User: How does a small helical protein grip a surface that mixes flexible, positively charged side chains with aromatic rings? The site is on colicin D from Snodgrassella, possibly a single domain of it.

The target sequence is MGNAGKGTSANSLAGELTGITQKQLDKKFKHAADFGITTTKKNPETFGQYETAIKNHMGDSATKPQGTYGFVKDSKVFFNSSTNNAVVLDSSGNFVTGFKLTPGTAQYDNYMKNGVLR

The starting minibinder is DLLERLLRTIEKLEYEHPEARDDIRYYRDQVREYIRSGGGGISEKTFIRNIVDMLLFLIDERDIDEDRFINALREILREVQ

Predicted structure:
């Protein structure tokens, strides 16, 4: 149904991501290790690495839209079953948060059952 | 009673953090319902662990960096063993 087009904003998951602010990267850097960022230092270089990792998640072929984030109204969750990472966008497509889900936890099980990540 | 202590901790968190009130109330209501219903098929131990884990996640995601709530929740988690 929608095109499998490469990264176009209308029909690709990369196009769902419309903005990432440095403020939000800073605020959510505590989760950066889930996306492969091996340092805890926060500076323009590491924020750039984290931003790139978020974009790569959105462009990954295993990433699919799945449910909503309970703490942000009208949000969308984009879950990757290969990494168990989720990226959350608000209704305007702005990056809210991202982190790895751990199978067997109540968080994971509830999300898989009810479609709401909390 | 661990359920009562959990409920009182959640209610205190709700009172002191009105900015996250709806999110906190989501868990408060689940604890109240668990107490009212007598369990509903999930063990008290499992229920408390799940609620505490989810509350600690909420606190972290909403940047509620208050040691007293974190410590109170961790104490409950330790005692539920």
């Amino acid at each position: 149904m929608g095109n499998a087009g490469k990264g176009t904003s209308a029909n690709s998951l990369a196009g769902e991501l419309t903005g990432i602010t440095q403020k939000q990267l800073d605020k959510k850097f505590k989760h950066a290790a889930d996306f492969g960022i091996t340092t805890t230092k926060k500076n323009p270089e590491t924020f750039g690495q984290y931003e790139t990792a978020i974009k790569n998640h959105m462009g990954d072929s295993a990433t699919k839209p799945q449910g909503t984030y309970g703490f942000v109204k009208d949000s969308k969750v984009f879950f990757n079953s290969s990494t168990n990472n989720a990226v959350v966008l608000d209704s305007s497509g702005n990056f809210v948060t991202g982190f790895k889900l751990t199978p067997g936890t109540a968080q994971y099980d509830n999300y898989m059952k009810n479609g709401v990540l909390r | 009673d661990l359920l009562e202590r959990l409920l009182r901790t959640i209610e205190k968190l709700e009172y002191e953090h009105p900015e996250a009130r709806d999110d906190i109330r989501y868990y408060r209501d689940q604890v109240r319902e668990y107490i009212r219903s007598g369990g509903g098929g999930i063990s008290e131990k499992t229920f408390i662990r799940n609620i505490v884990d989810m509350l600690l996640f909420l606190i972290d995601e909403r940047d509620i960096d208050e040691d007293r709530f974190i410590n109170a929740l961790r104490e409950i988690l330790r005692e539920v063993q």

Reply: It has to pair charges and cover greasy surfaces without stranding polar groups. The target offers Lys27, Lys28, Lys30 and His31 on a helical stretch, Tyr69, Phe71 and Arg118 in loops, Thr97 and Phe99 on a strand, and helical Ala106, Gln107 and Asn110. The binder faces them with its second and third helices and a loop. All structures here are computed, so every effect on binding is a prediction, not a measurement.

User: What does F57S do to the starting design?

Reply: It scores far below the parent. Phe57, on the binder's third helix, rests against the target's Phe71, Phe99 and Arg118, whereas the serine variant has no reliable placement. A small hydroxyl side chain probably cannot fill that largely aromatic niche.

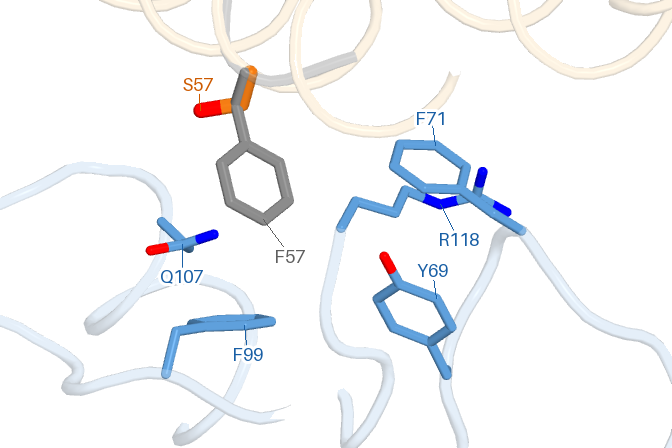
F57S laid onto the parent's pose near target Phe71, Phe99 and Arg118, with the old side chain gray, the new one orange and target residues blue. Here and below, any dashes link polar atoms that lie close in one sampled model; some don't hold up in repeat predictions, and the text doesn't count them.

User: And Y26W with Y27F, on the second helix?

Reply: The pair is expected to hurt badly. Trp26 lies against the target's Arg118 as Tyr26 does, but Phe27 keeps only Tyr27's faint contact with target Phe71, not that with Arg118. Elsewhere, binder Met54 gains contact with Arg118, while Glu61 loses the target's Tyr69 and Phe71. That disturbance may explain the drop.

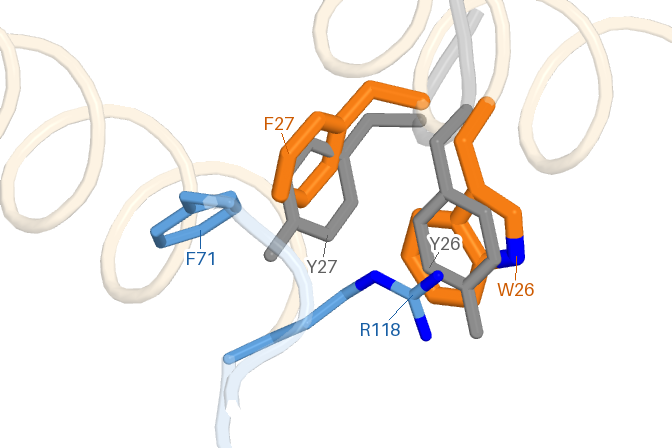
Y26W and Y27F beside target Phe71 and Arg118.

User: What about E61D?

Reply: It is computed to be strongly unfavorable, with no dependable binding arrangement. From the third helix, Glu61 makes a salt bridge and a backbone hydrogen bond with target Lys28, hydrogen-bonds to His31, Tyr69 and Thr97, and leans on His31 and Phe71. Aspartate keeps the charge but is one carbon shorter, so reach appears to matter.

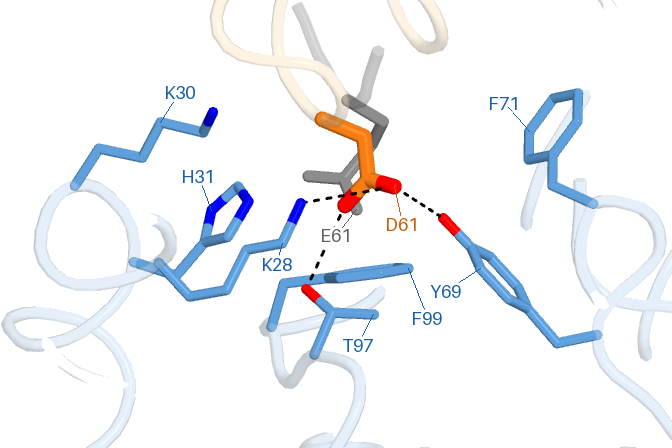
E61D among target Lys28, His31, Tyr69 and Thr97.

User: Suppose Y26H is paired with E61I?

Reply: That design falls far below the parent and cannot be placed with confidence. Histidine offers the target's Arg118 a smaller ring, and isoleucine cannot make Glu61's side-chain hydrogen bonds or salt bridge. The latter loss could suffice, though neither substitution is isolated.

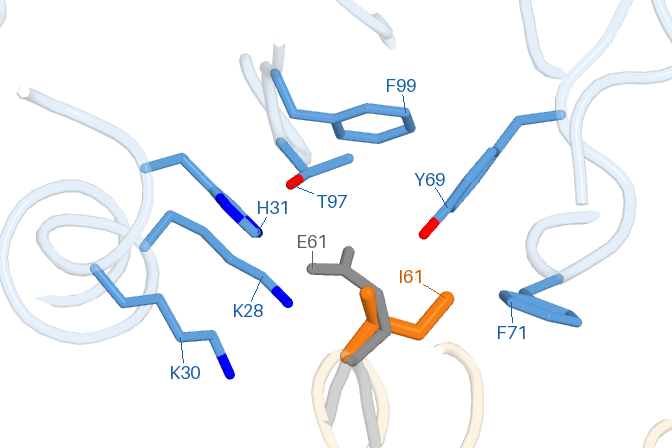
E61I laid onto the parent's pose near target Lys28, His31, Tyr69 and Thr97.

User: How does Y26F fare alone?

Reply: It scores about level with the parent, which stays unchanged. Phenylalanine meets the target's Arg118 just as tyrosine does, suggesting that the hydroxyl adds little.

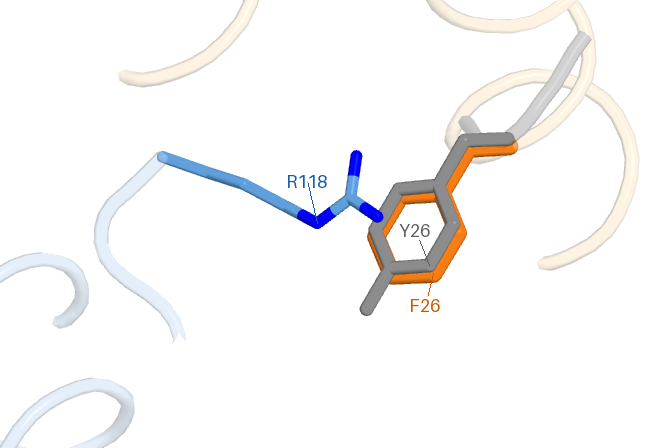
Y26F beside target Arg118.

User: What about Y26A with D60N?

Reply: Together they are expected to hurt greatly. Ala26 gives up the contact with target Arg118. On the third helix, Asn60 keeps Asp60's backbone hydrogen bond and close contact with target Lys30, but trades the salt bridge for a hydrogen bond. Either loss could contribute.

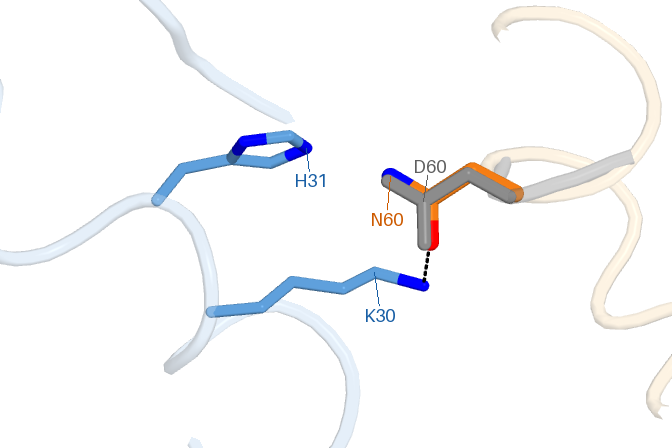
D60N near target Lys30 and His31.

User: And S43A with D60S?

Reply: This design scores above the parent and replaces it. Ser60 keeps the backbone hydrogen bond to target Lys30 and adds another hydrogen bond, without the salt bridge, so that charge pair seems dispensable. Position 43 makes no lasting target contact either way, though alanine may steady the third helix. The contacts don't reveal which substitution helps.

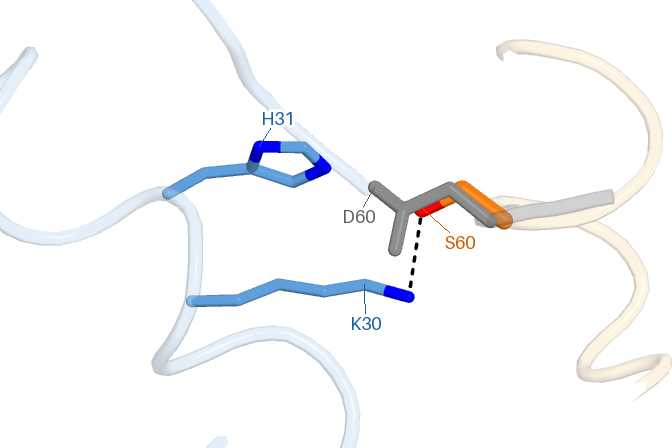
D60S near target Lys30 and His31.

User: What happens with D23L and Y27Q?

Reply: They are computed to be very unfavorable, leaving the binder's position uncertain. In the parent's second helix, Asp23 sits against the target's Phe71, and Tyr27 grazes Phe71 and Arg118. Removing an acid and a ring near an arginine plausibly costs attraction, but their shares are unknown.

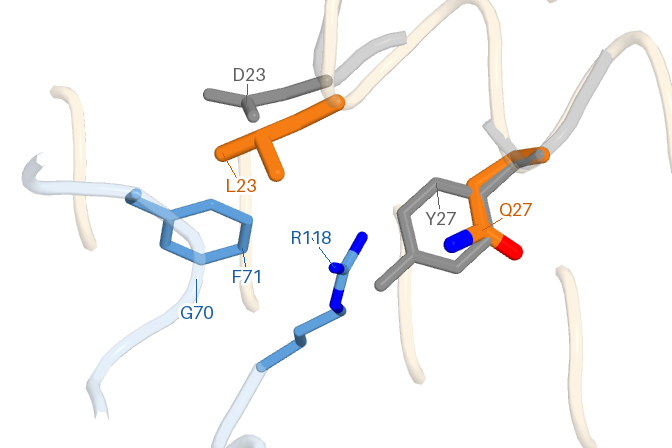
D23L and Y27Q laid onto the parent's pose near target Phe71 and Arg118.

User: How about Y26S with Y27D?

Reply: The result is far below the parent. Asp27 gains a salt bridge to the target's Arg118, while Ser26 only brushes the arginine that Tyr26 lies against. One new charge pair apparently cannot make up for two lost rings.

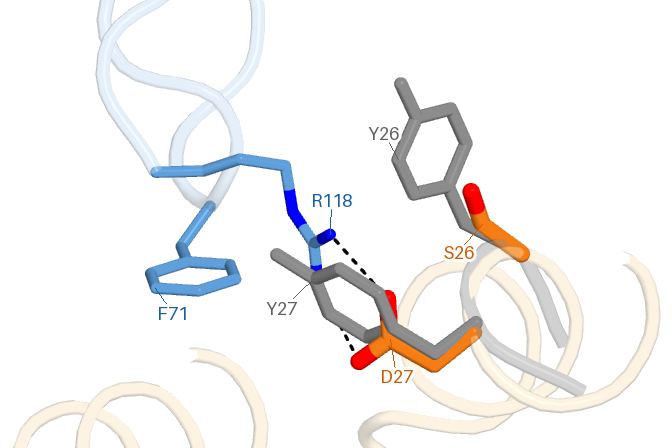
Y26S and Y27D beside target Phe71 and Arg118.

User: What do N50D and R62F do?

Reply: They are expected to help, and both join the parent. On the third helix, Asp50 touches the target's Ala106 as Asn50 does. Arg62 hardly reaches target Phe71, whereas Phe62 settles against it. Added aromatic contact and less positive charge facing a basic site are both plausible reasons, and this design cannot separate them.

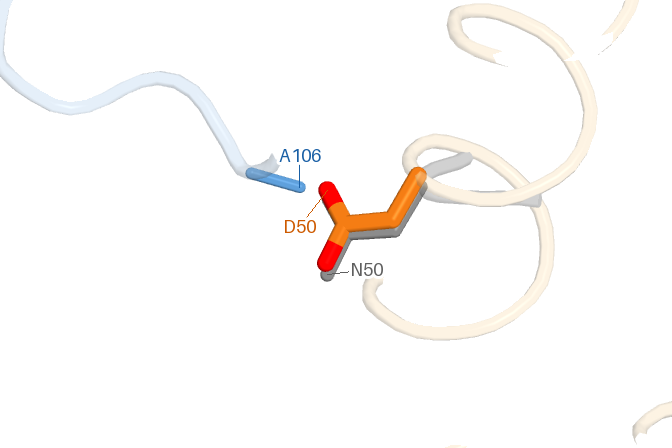
N50D beside target Ala106.

User: And Y27K with L58Q?

Reply: This pair scores far below the parent, and no trustworthy complex emerges. Tyr27 lightly touches the target's Arg118, which lysine might repel. Leu58, on the third helix, covers part of target Phe71, a job for which polar glutamine seems less suited.

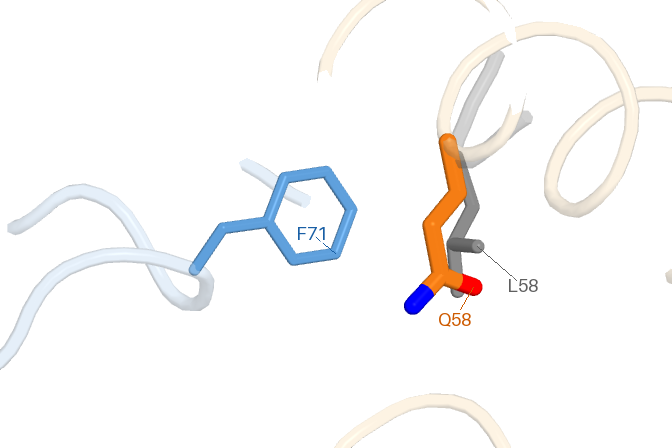
L58Q beside target Phe71.

User: What about M54L, also on the third helix?

Reply: It is computed to be favorable and is carried forward. Met54 only skims the target's Asn110, while Leu54 nestles against Ala106 and Gln107. Binder Asp23 also gains a salt bridge to target Arg118. Leucine's compact shape may seat the helices better.

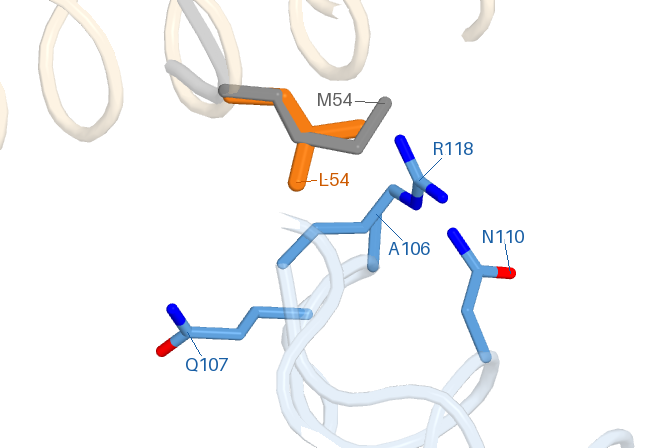
M54L near target Ala106, Gln107, Asn110 and Arg118.

User: How do D23E and L54I compare?

Reply: They score far below the new parent, without a convincing fit. Glutamate lengthens the acid that meets the target's Phe71 and Arg118. Isoleucine branches closer to the backbone than the leucine touching target Ala106 and Gln107. Both preserve chemical character, so geometry probably matters at one position or both.

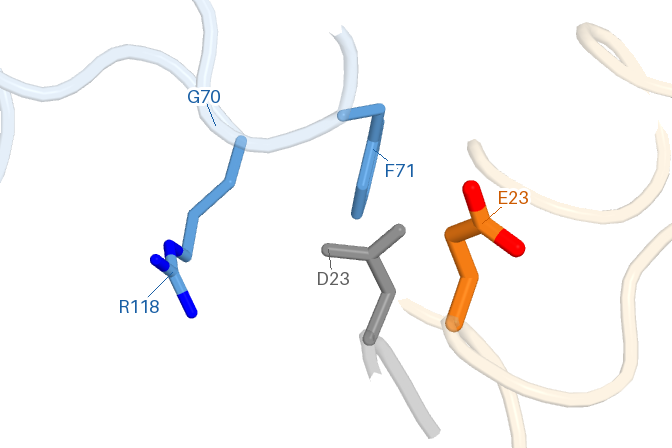
D23E near target Gly70, Phe71 and Arg118.

User: What does D63S do?

Reply: It is expected to hurt severely. Asp63, in the loop after the third helix, forms salt bridges with the target's Lys27 and Lys30, and with serine the docking becomes uncertain. Unlike at position 60, the acid here appears necessary, perhaps because it serves both lysines.

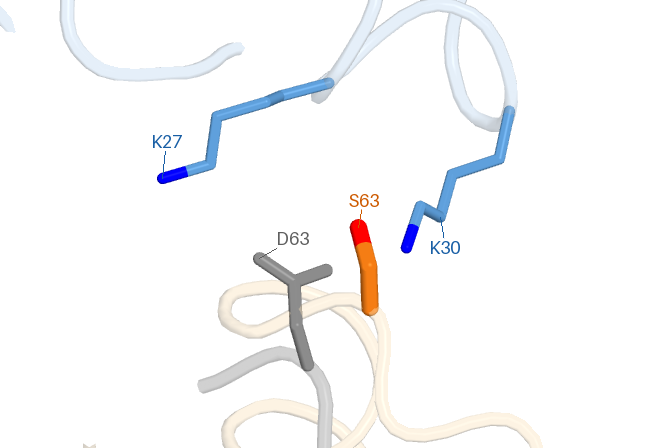
D63S beside target Lys27 and Lys30.

User: What about E61D on the current parent?

Reply: Again it scores far below, with no reliable placement. Glu61 still links the target's Lys28, His31, Tyr69 and Thr97, and the intervening substitutions do not seem to compensate for a shorter side chain.

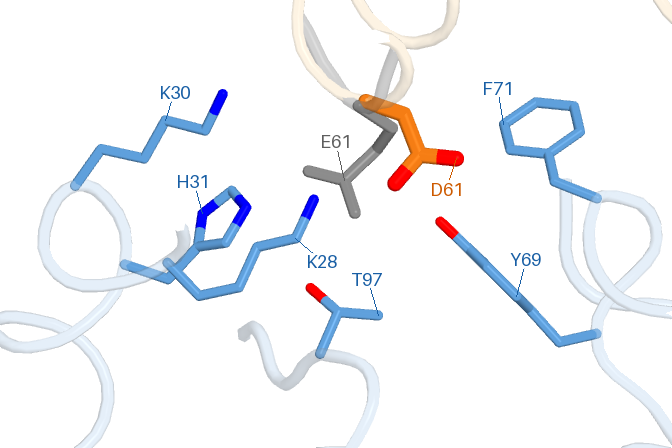
E61D laid onto the parent's pose near target Lys28, His31, Tyr69 and Thr97.

User: And L54R with L58Q?

Reply: The combination is computed to be highly unfavorable, and its binding mode is unresolved. It replaces the leucines touching the target's Ala106, Gln107 and Phe71 with polar side chains, one positively charged, which probably spoils the hydrophobic face. Both designs containing Gln58 fare badly, but neither isolates it.

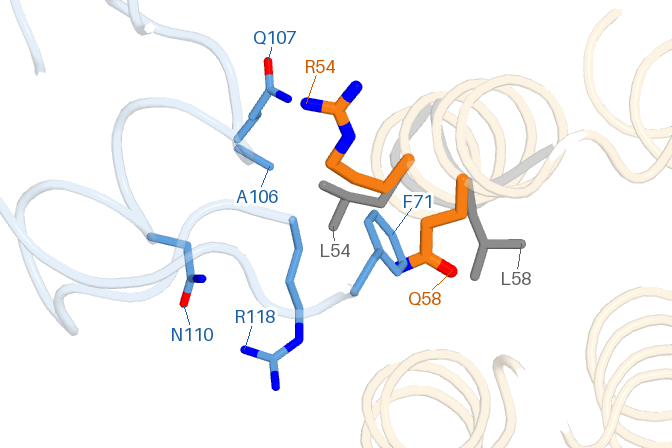
L54R and L58Q near target Phe71, Ala106 and Gln107.

User: Suppose E61N comes with D63W?

Reply: That is expected to hurt a great deal, and the model finds no secure fit. Both acids that pair with the target's Lys27, Lys28 and Lys30 disappear. Asparagine is short and neutral and tryptophan is bulky, so neither is likely to stand in.

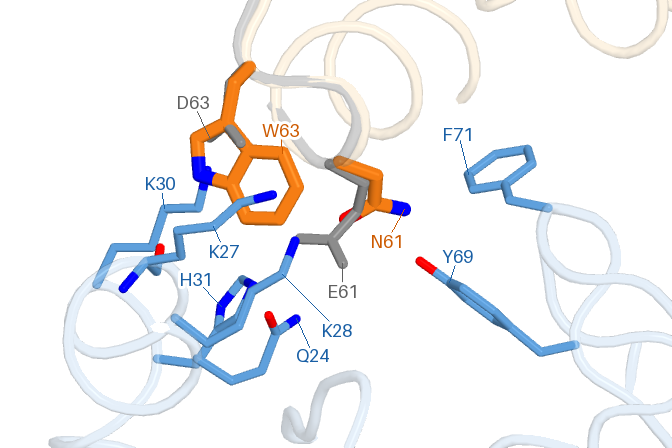
E61N and D63W laid onto the parent's pose near target Lys27, Lys28 and Lys30.

User: What about L58A with D63R?

Reply: This design lands far below the parent, with its position on the target in doubt. Alanine has less surface than Leu58 to cover target Phe71, and arginine puts positive charge where Asp63 bridges target Lys27 and Lys30. Either could account for the drop.

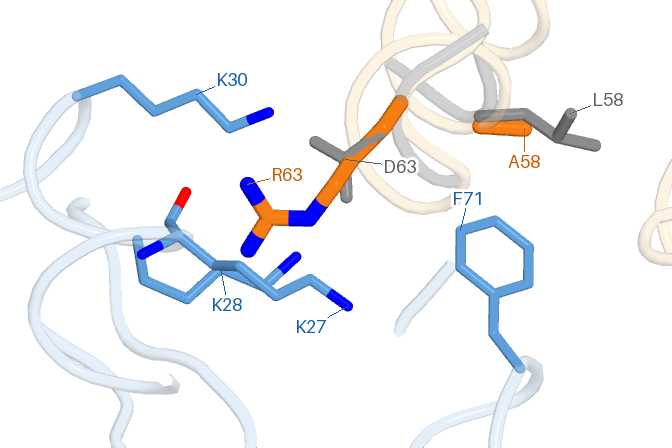
L58A and D63R near target Lys27, Lys30 and Phe71.

User: Which design is best overall?

Reply: The one carrying S43A, N50D, M54L, D60S and R62F scores far above the start, with a confidently predicted interface.

Its sequence is DLLERLLRTIEKLEYEHPEARDDIRYYRDQVREYIRSGGGGIAEKTFIRDIVDLLLFLISEFDIDEDRFINALREILREVQ

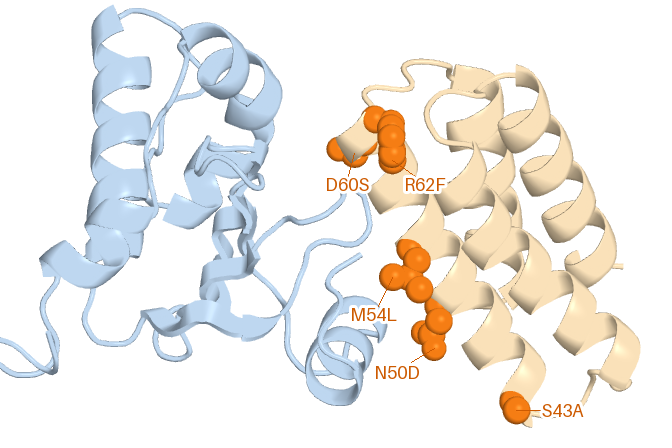
The final complex, with the target pale blue, the binder pale orange and side chains that differ from the start as orange spheres.

User: So what does this target want from a binder?

Reply: The predictions favor a hydrophobic face flanked by precisely placed acids. The binder's Phe57, Leu58 and Phe62 gather around the target's Phe71, with Phe57 also reaching Phe99 and Arg118, while Leu54 fits against Ala106 and Gln107. Binder position 61 needs glutamate's length and charge for the target's Lys28, His31, Tyr69 and Thr97, and position 63 favors aspartate between Lys27 and Lys30. Serine serves at position 60.

Around the target's Arg118, the best design uses Asp23, a ring at position 26, where tyrosine and phenylalanine score alike, and Tyr27, which now hydrogen-bonds to the arginine's backbone. Evidence for Asp23, Tyr27, Leu58, Phe62 and Ser60 comes only from paired substitutions, so it is less certain.

The predictions argue against shortening Glu61, neutralizing Asp63 or putting a small polar residue in place of Phe57. More tentatively, they discourage stripping the rings near Arg118, making the leucine positions polar, or adding positive charge opposite this basic site.